# Fitting a Minibinder Around a Phenylalanine

A phenylalanine on a helix marks our site on the target, a bacterial Sel1 repeat family protein. A tyrosine lies one turn along, and an arginine sits in the loop beyond. Every effect on binding described here, like every structure, is computed rather than measured.

The target: MNFEEFKTSLSLQRPPENISAYLKALWFAGKDDWESSHHTAQDIHDKSGSWIHAYLHREEGDTFNANYWYNKAARRMPGYSVQQEWEEIVKELLDTGC

The starting minibinder, 89 residues long: SKELLTEFEVNIGGVMVKVRAYRISEGKYLLDVDGTEYEGESEEHLLNLLAYYLGGKLTEAIPEPSKSEMEEAMRQYKKAKRIVEEAVQ

Co-folded model of the target and the binder:
Amino acid sequence: MNFEEFKTSLSLQRPPENISAYLKALWFAGKDDWESSHHTAQDIHDKSGSWIHAYLHREEGDTFNANYWYNKAARRMPGYSVQQEWEEIVKELLDTGC
Amino acid sequence: SKELLTEFEVNIGGVMVKVRAYRISEGKYLLDVDGTEYEGESEEHLLNLLAYYLGGKLTEAIPEPSKSEMEEAMRQYKKAKRIVEEAVQ
């Protein structure tokens, strides 16, 4: 699945069944379903999961909580938009086969 | 040279953290957290550095904070943020 196919899947009522939990969390974020996205991400305990968590708290405006998670992910909050970061996370997950 | 704008301590995760903020030039700042300095290229960047490095202090002090521990750290961060915001005006 490429990025354009992933974006097109946002028109579906449910996330594609054959994608990772990482991508499902980003799918719900793309649907503007913060709660489902956060719930999906909370069970992912690695750096990619921490990055998704950081993004979600950044998106809701909780800068301190976002930075706690950026530290766990070994990343910095980007200077570019929240939408651009969503795209970056999705593209990186797709590129690494997650 | 740098101009000291404010100096204070906050308790993050049970650890006292010393914070200093300086003005280097118009619109450019320096943030000192426990003796390590970081350059801020704007007020917004300075505040983001504050959130980042205080968040890191929480991670070091309490790797898996409870809900109440996170809420207390957030209160301490908001106190620090207000002090720095007022100092850079």
């Amino acid at each position: 699945m490429n990025f354009e196919e992933f974006k097109t899947s946002l028109s579906l009522q449910r996330p594609p069944e054959n994608i990772s939990a990482y991508l499902k969390a980003l799918w719900f974020a793309g649907k503007d379903d913060w709660e489902s996205s956060h719930h999906t991400a909370q069970d992912i305990h690695d750096k990619s999961g921490s990055w998704i968590h950081a993004y979600l708290h950044r998106e809701e405006g909780d800068t301190f909580n976002a930075n706690y998670w950026y530290n766990k992910a070994a990343r910095r909050m980007p200077g570019y938009s929240v939408q651009q970061e969503w795209e970056e996370i999705v593209k990186e997950l797709l590129d690494t086969g997650c | 040279s740098k101009e000291l704008l404010t100096e204070f301590e906050v308790n993050i995760g049970g650890v006292m953290v010393k914070v200093r903020a300086y003005r280097i030039s118009e619109g450019k700042y320096l943030l000192d957290v426990d003796g390590t300095e970081y350059e801020g290229e704007s007020e917004e960047h300075l505040l983001n550095l504050l959130a980042y490095y205080l968040g890191g202090k929480l991670t070091e002090a309490i790797p898996e904070p409870s809900k109440s521990e996170m809420e207390e750290a957030m209160r301490q961060y908001k106190k620090a943020k207000r002090i720095v915001e007022e100092a850079v005006q």

At the start, the binder's first helix lies against target F64, N67, Y68, N71 and R76. A connecting loop meets target Y68 and K72, and the second helix gathers around F64. Each round mutates the best design so far and is judged against it.

## The first helix

Is predicted binding diminished in the L58F variant? Yes, it is. Binder L58 rests against target F64 and Y68, and with phenylalanine there, no reliable binding arrangement emerges. Another ring might seem a natural partner for aromatic neighbours, but this space probably suits leucine's shape better.

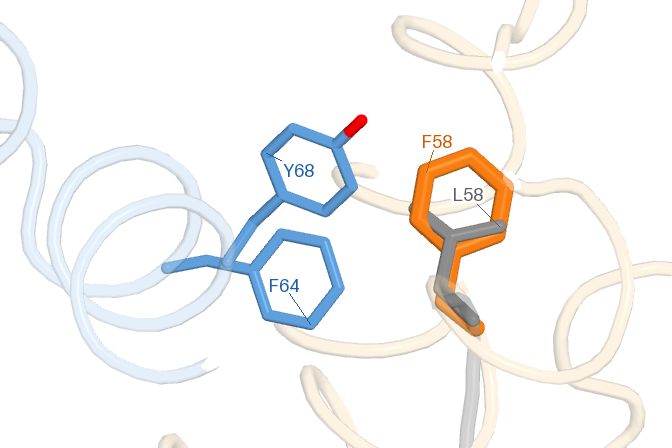
L58F is overlaid on the earlier pose beside target F64 and Y68, with the old side chain gray, the new one orange and target residues blue. Throughout, dashed lines are the polar contacts of just the one model drawn; the text follows the consensus of the predictions, so the two can differ.

Which is expected to bind more tightly, the G56S variant or the starting design? The starting design. Binder G56 only grazes target N71, and the serine variant cannot be placed with confidence. There may be little room for a side chain here.

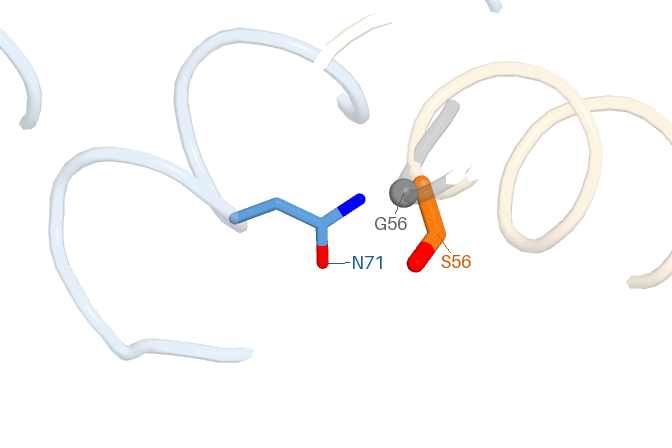
G56S is shown beside target N71.

Is modelled binding impaired by Y52L? Yes, severely. Binder Y52 lies against target N67, N71 and R76, with a backbone hydrogen bond to N71. The leucine variant finds no convincing fit, perhaps because amide and guanidinium groups pack better on a flat ring.

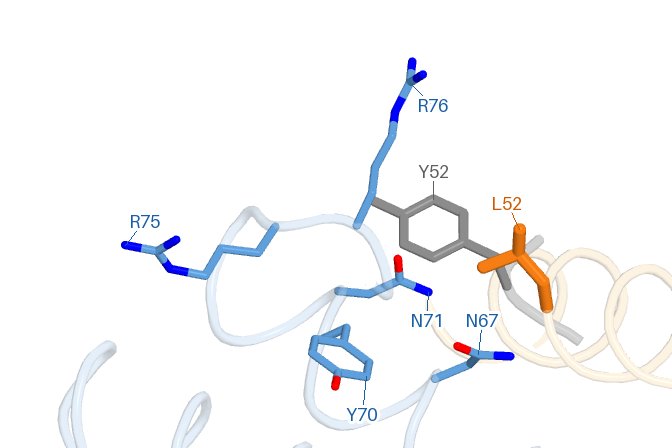
Y52L appears with target N67, Y70, N71, R75 and R76.

## Around target D62, N71 and R76

Should we expect M74K to gain binding? Yes, a gain is predicted. On the binder's second helix, M74 touches target F64. Lysine keeps that contact and adds a salt bridge to target D62, so its long hydrocarbon stem and charged tip probably both contribute. M74K is carried forward.

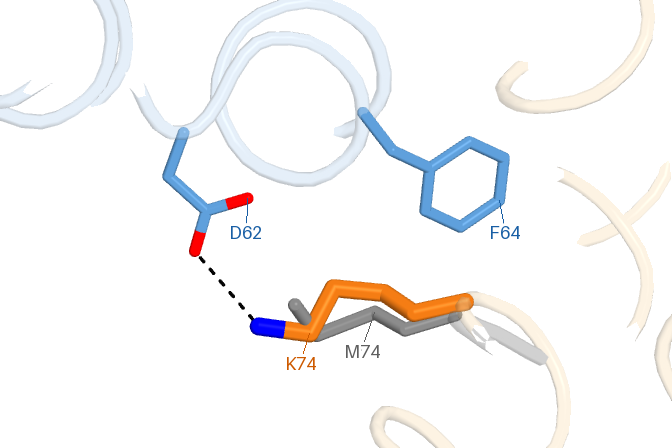
M74K is drawn with target D62 and F64.

Is G56K predicted to improve on the best design so far? No, it is a long step backward. Glycine's faint contact with target N71 gives way to an uncertain placement of the binder. As with serine, crowding is plausible, though the contacts cannot establish it.

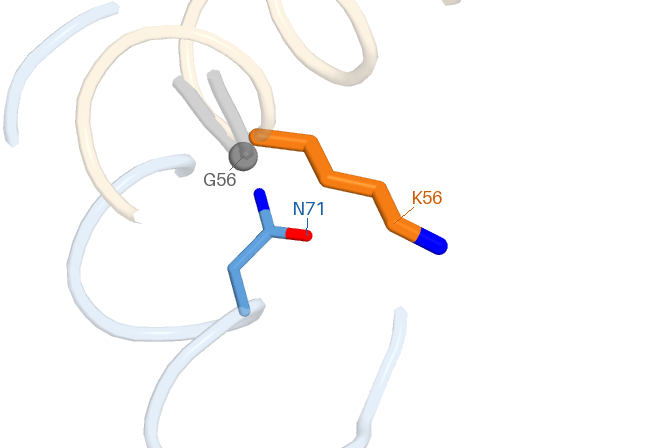
G56K is shown next to target N71.

Would the modelled binder bind better or worse after Y38D? Far better. Y38, on the binder's fourth strand, has no lasting contact with the target, whereas aspartate forms a salt bridge with target R76. Elsewhere, binder N48 gains a hydrogen bond to target N67 and contact with M77, while binder A51 reaches target T63. The charge pair may help seat the first helix. Y38D joins M74K in the best design so far.

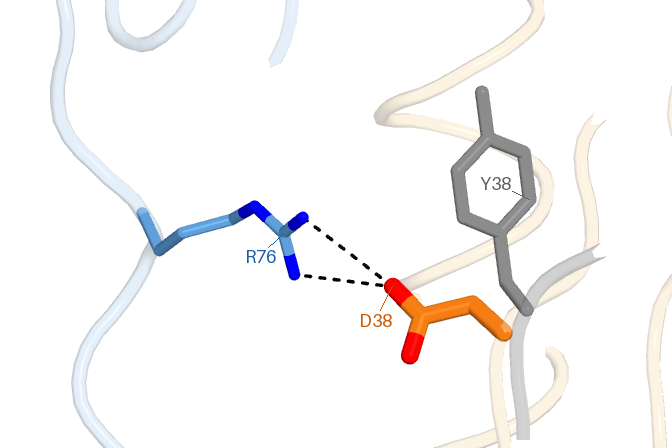
Y38D appears beside target R76.

## The surroundings of target F64

Does A73W diminish predicted binding? Yes, greatly. Binder A73 sits against target F64, and tryptophan touches Y68 as well. However, binder A51 leaves target T63, binder L58 leaves F64, and binder P63 loses a backbone hydrogen bond to target K72. The bulky ring seems to wedge the surfaces apart.

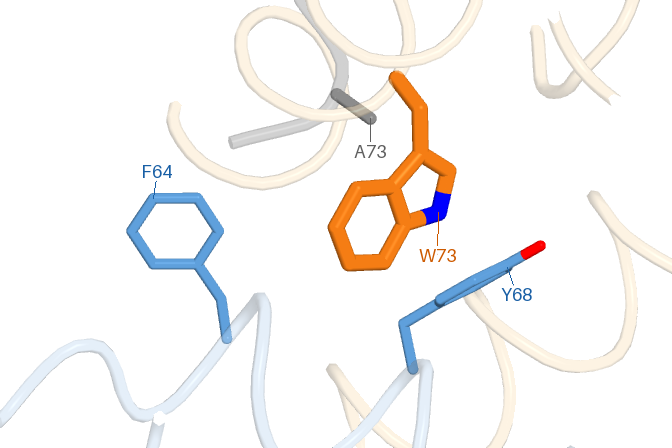
A73W is drawn with target F64 and Y68.

Compare A51L+K74I with the best design so far: which is computed to bind more tightly? The existing design, by a wide margin. Binder A51 nestles among target T63, F64 and N67, while binder K74 pairs with target D62 and touches F64. The variant has no dependable bound position. Crowding at 51 or the lost charge at 74 could be responsible, and this round cannot separate them.

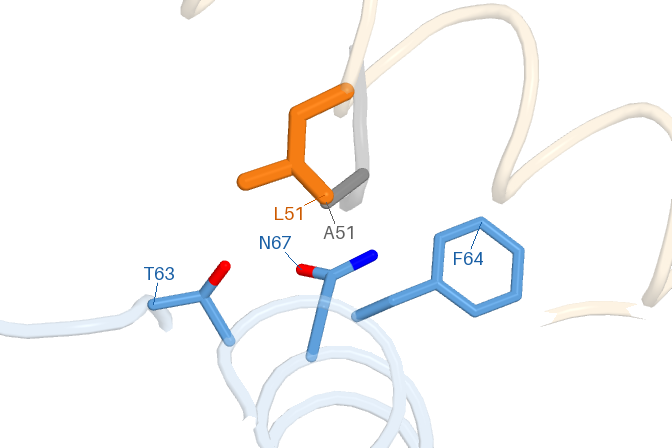
A51L is shown among target T63, F64 and N67.

## From target Y68 to the arginine loop

Does Y53R impair predicted binding? No, it is roughly preserved. Binder Y53 hydrogen bonds to target R76, and the mutation instead puts a positive charge near that arginine. We might anticipate repulsion, and the contacts do not explain the tolerance. Y53 stays.

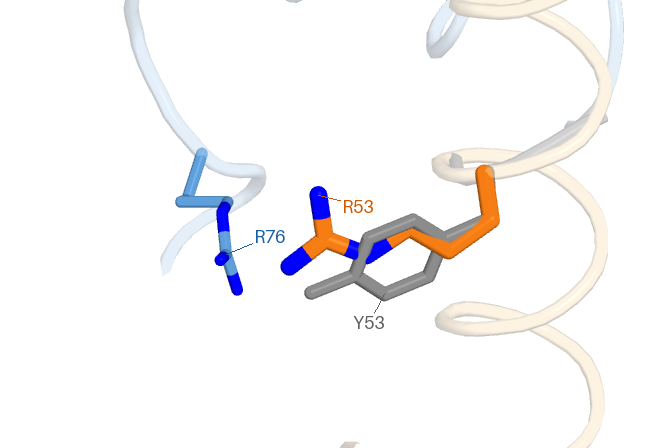
Y53R appears next to target R76.

Should Y52T count as a predicted gain in binding? No, as a heavy loss. With threonine replacing the ring that spans target N67, N71 and R76, the binder has no clear docking position. A small polar residue thus fares like the nonpolar leucine, suggesting that tyrosine's broad surface matters.

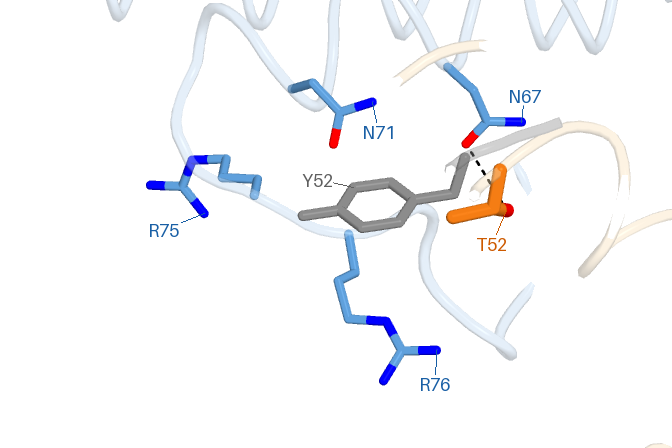
Y52T is drawn with target N67, N71, R75 and R76.

Would you expect T59L+K74A to improve on the best design so far? It is indeed predicted to bind better. On the binder's first helix, T59 only brushes target Y68, N71 and K72, whereas leucine packs against them. Binder A74 gives up the salt bridge to target D62 but still touches F64, and binder M70 gains contact with target N65. Leucine's reach is a tempting explanation, but neither mutation is tested alone. Both are carried forward.

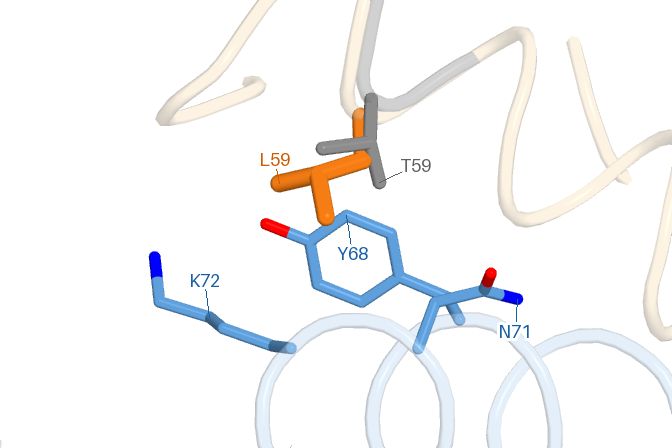
T59L is shown with target Y68, N71 and K72.

Is binding predicted to be better or worse after D38W? Worse. Tryptophan leans on target R76 but cannot form aspartate's salt bridge. Although binder Y52 picks up target Y70, binder Y53 loses its hydrogen bond to R76 and binder M70 leaves target N65. At position 38, negative charge appears more useful than aromatic surface.

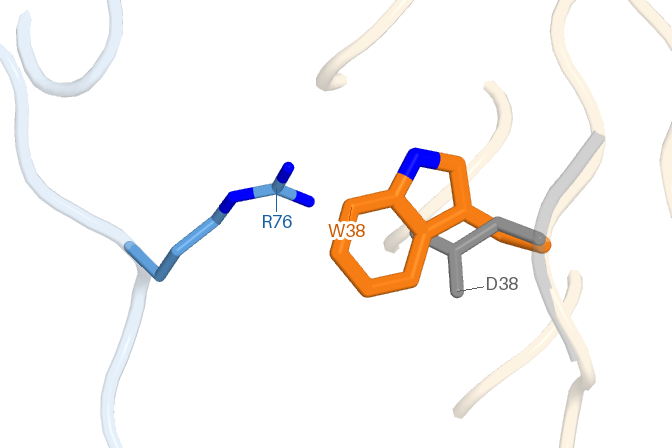
D38W is drawn beside target R76.

## Where both helices meet target F64

Is computed binding diminished in the L58S variant? Yes, diminished. Serine scarcely reaches target F64 and Y68, which leucine covers, and binder M70 loses contact with target N65. Taken with L58F, this suggests that the position wants a medium-sized nonpolar side chain.

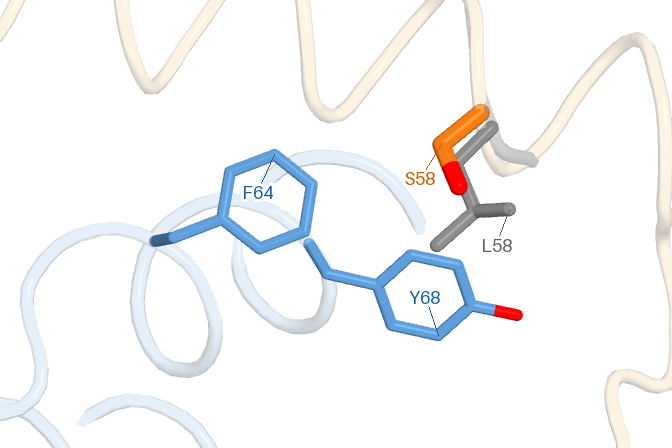
L58S appears with target F64 and Y68.

Which has the tighter predicted binding, A73L or the best design so far? The design with alanine, by far. Leucine still touches target F64, but binder L58 comes away from F64 and Y68, and binder A51 from target T63. As with tryptophan, added bulk apparently holds the first helix off the target.

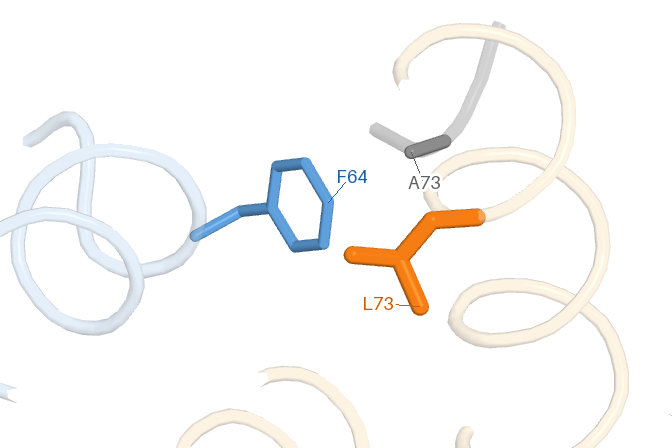
A73L is shown against target F64.

Is binding expected to suffer with Y77V? Yes, badly. On the binder's second helix, valine retains tyrosine's contact with target F64. Yet binder A51, Y52 and L58 lose their respective contacts with target T63, N67 and F64. A large ring here may support the surrounding interface, and valine is also less comfortable in helices.

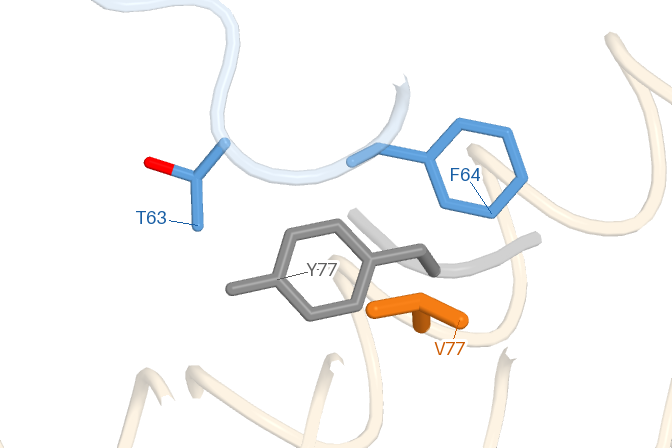
Y77V is drawn with target T63 and F64.

Does G55A qualify as a predicted gain in binding? No, it is about neutral. Binder G55 skims target F64, Y68 and N71, while alanine presses on F64, N67 and Y68. Meanwhile, binder L58 loses target Y68 and binder M70 loses target N65, so gains and losses may cancel. Glycine stays.

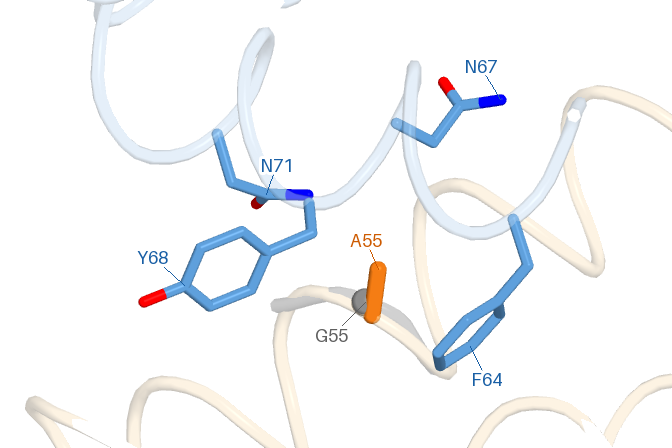
G55A appears among target F64, N67, Y68 and N71.

Is Y77W predicted to be an improvement on the best design so far? No, the two are roughly equal. Tryptophan keeps the contact with target F64 and adds T63, while binder M70 slips from target N65. Beside the valine result, this points to a preference for a large aromatic residue. Y77 is retained.

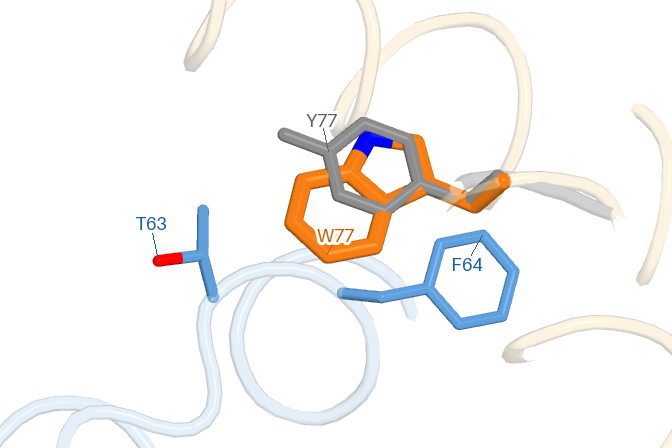
Y77W is shown beside target T63 and F64.

Would predicted binding be better or worse after N48H+M70Y? Much worse. Binder H48 keeps contact with target M77 and adds T63, but lacks asparagine's hydrogen bond to N67. Binder Y70 preserves methionine's contacts with target F64, N65 and Y68, adding hydrogen bonds to the side chain and backbone of N65. Elsewhere, binder L58 leaves target F64, and binder P63 loses its backbone hydrogen bond to target Y68. The new bonds apparently do not repay the losses, though neither mutation can be singled out.

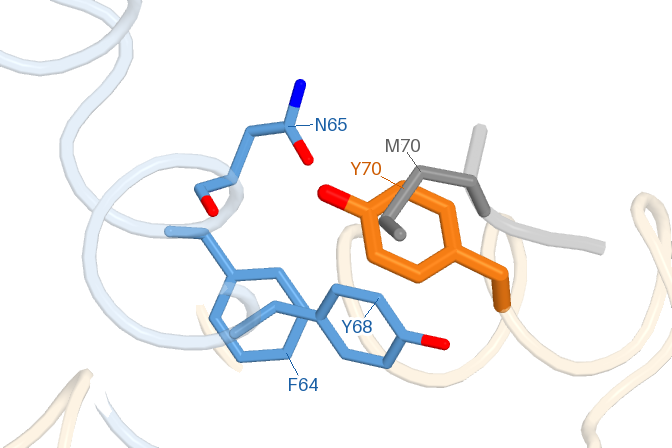
M70Y is drawn with target F64, N65 and Y68.

## The whole interface

The best design overall comes from the T59L+K74A round. Relative to the start it carries Y38D+T59L+M74A, and it is predicted to bind far better, with a confidently modelled interface.

Its sequence: SKELLTEFEVNIGGVMVKVRAYRISEGKYLLDVDGTEDEGESEEHLLNLLAYYLGGKLLEAIPEPSKSEMEEAARQYKKAKRIVEEAVQ

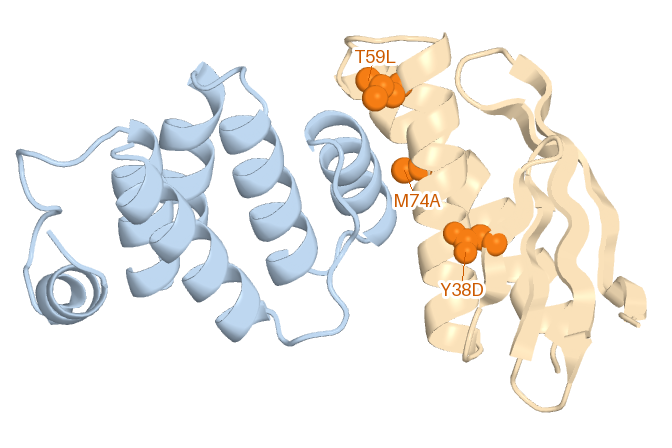
The final complex shows the target in pale blue and the binder in pale orange, with side chains that differ from the start as orange spheres.

So what does this target want? Around target F64 and Y68, the predictions favor closely matched sizes: leucine at binder position 58, alanine at 73 and a large aromatic at 77, with M70 alongside. Toward target N67, N71 and R76, they favor tyrosine at binder position 52 and a negative charge at 38, with binder N48 supplying a hydrogen bond. Lysine is preferred to methionine at binder position 74, but alanine there together with leucine at 59 does better still.

Binder positions 53 and 55 tolerate the mutations tried. The predictions argue against replacing glycine at 56, enlarging 73, removing the ring at 52 or 77, or adding local contacts at the cost of the packing around target F64.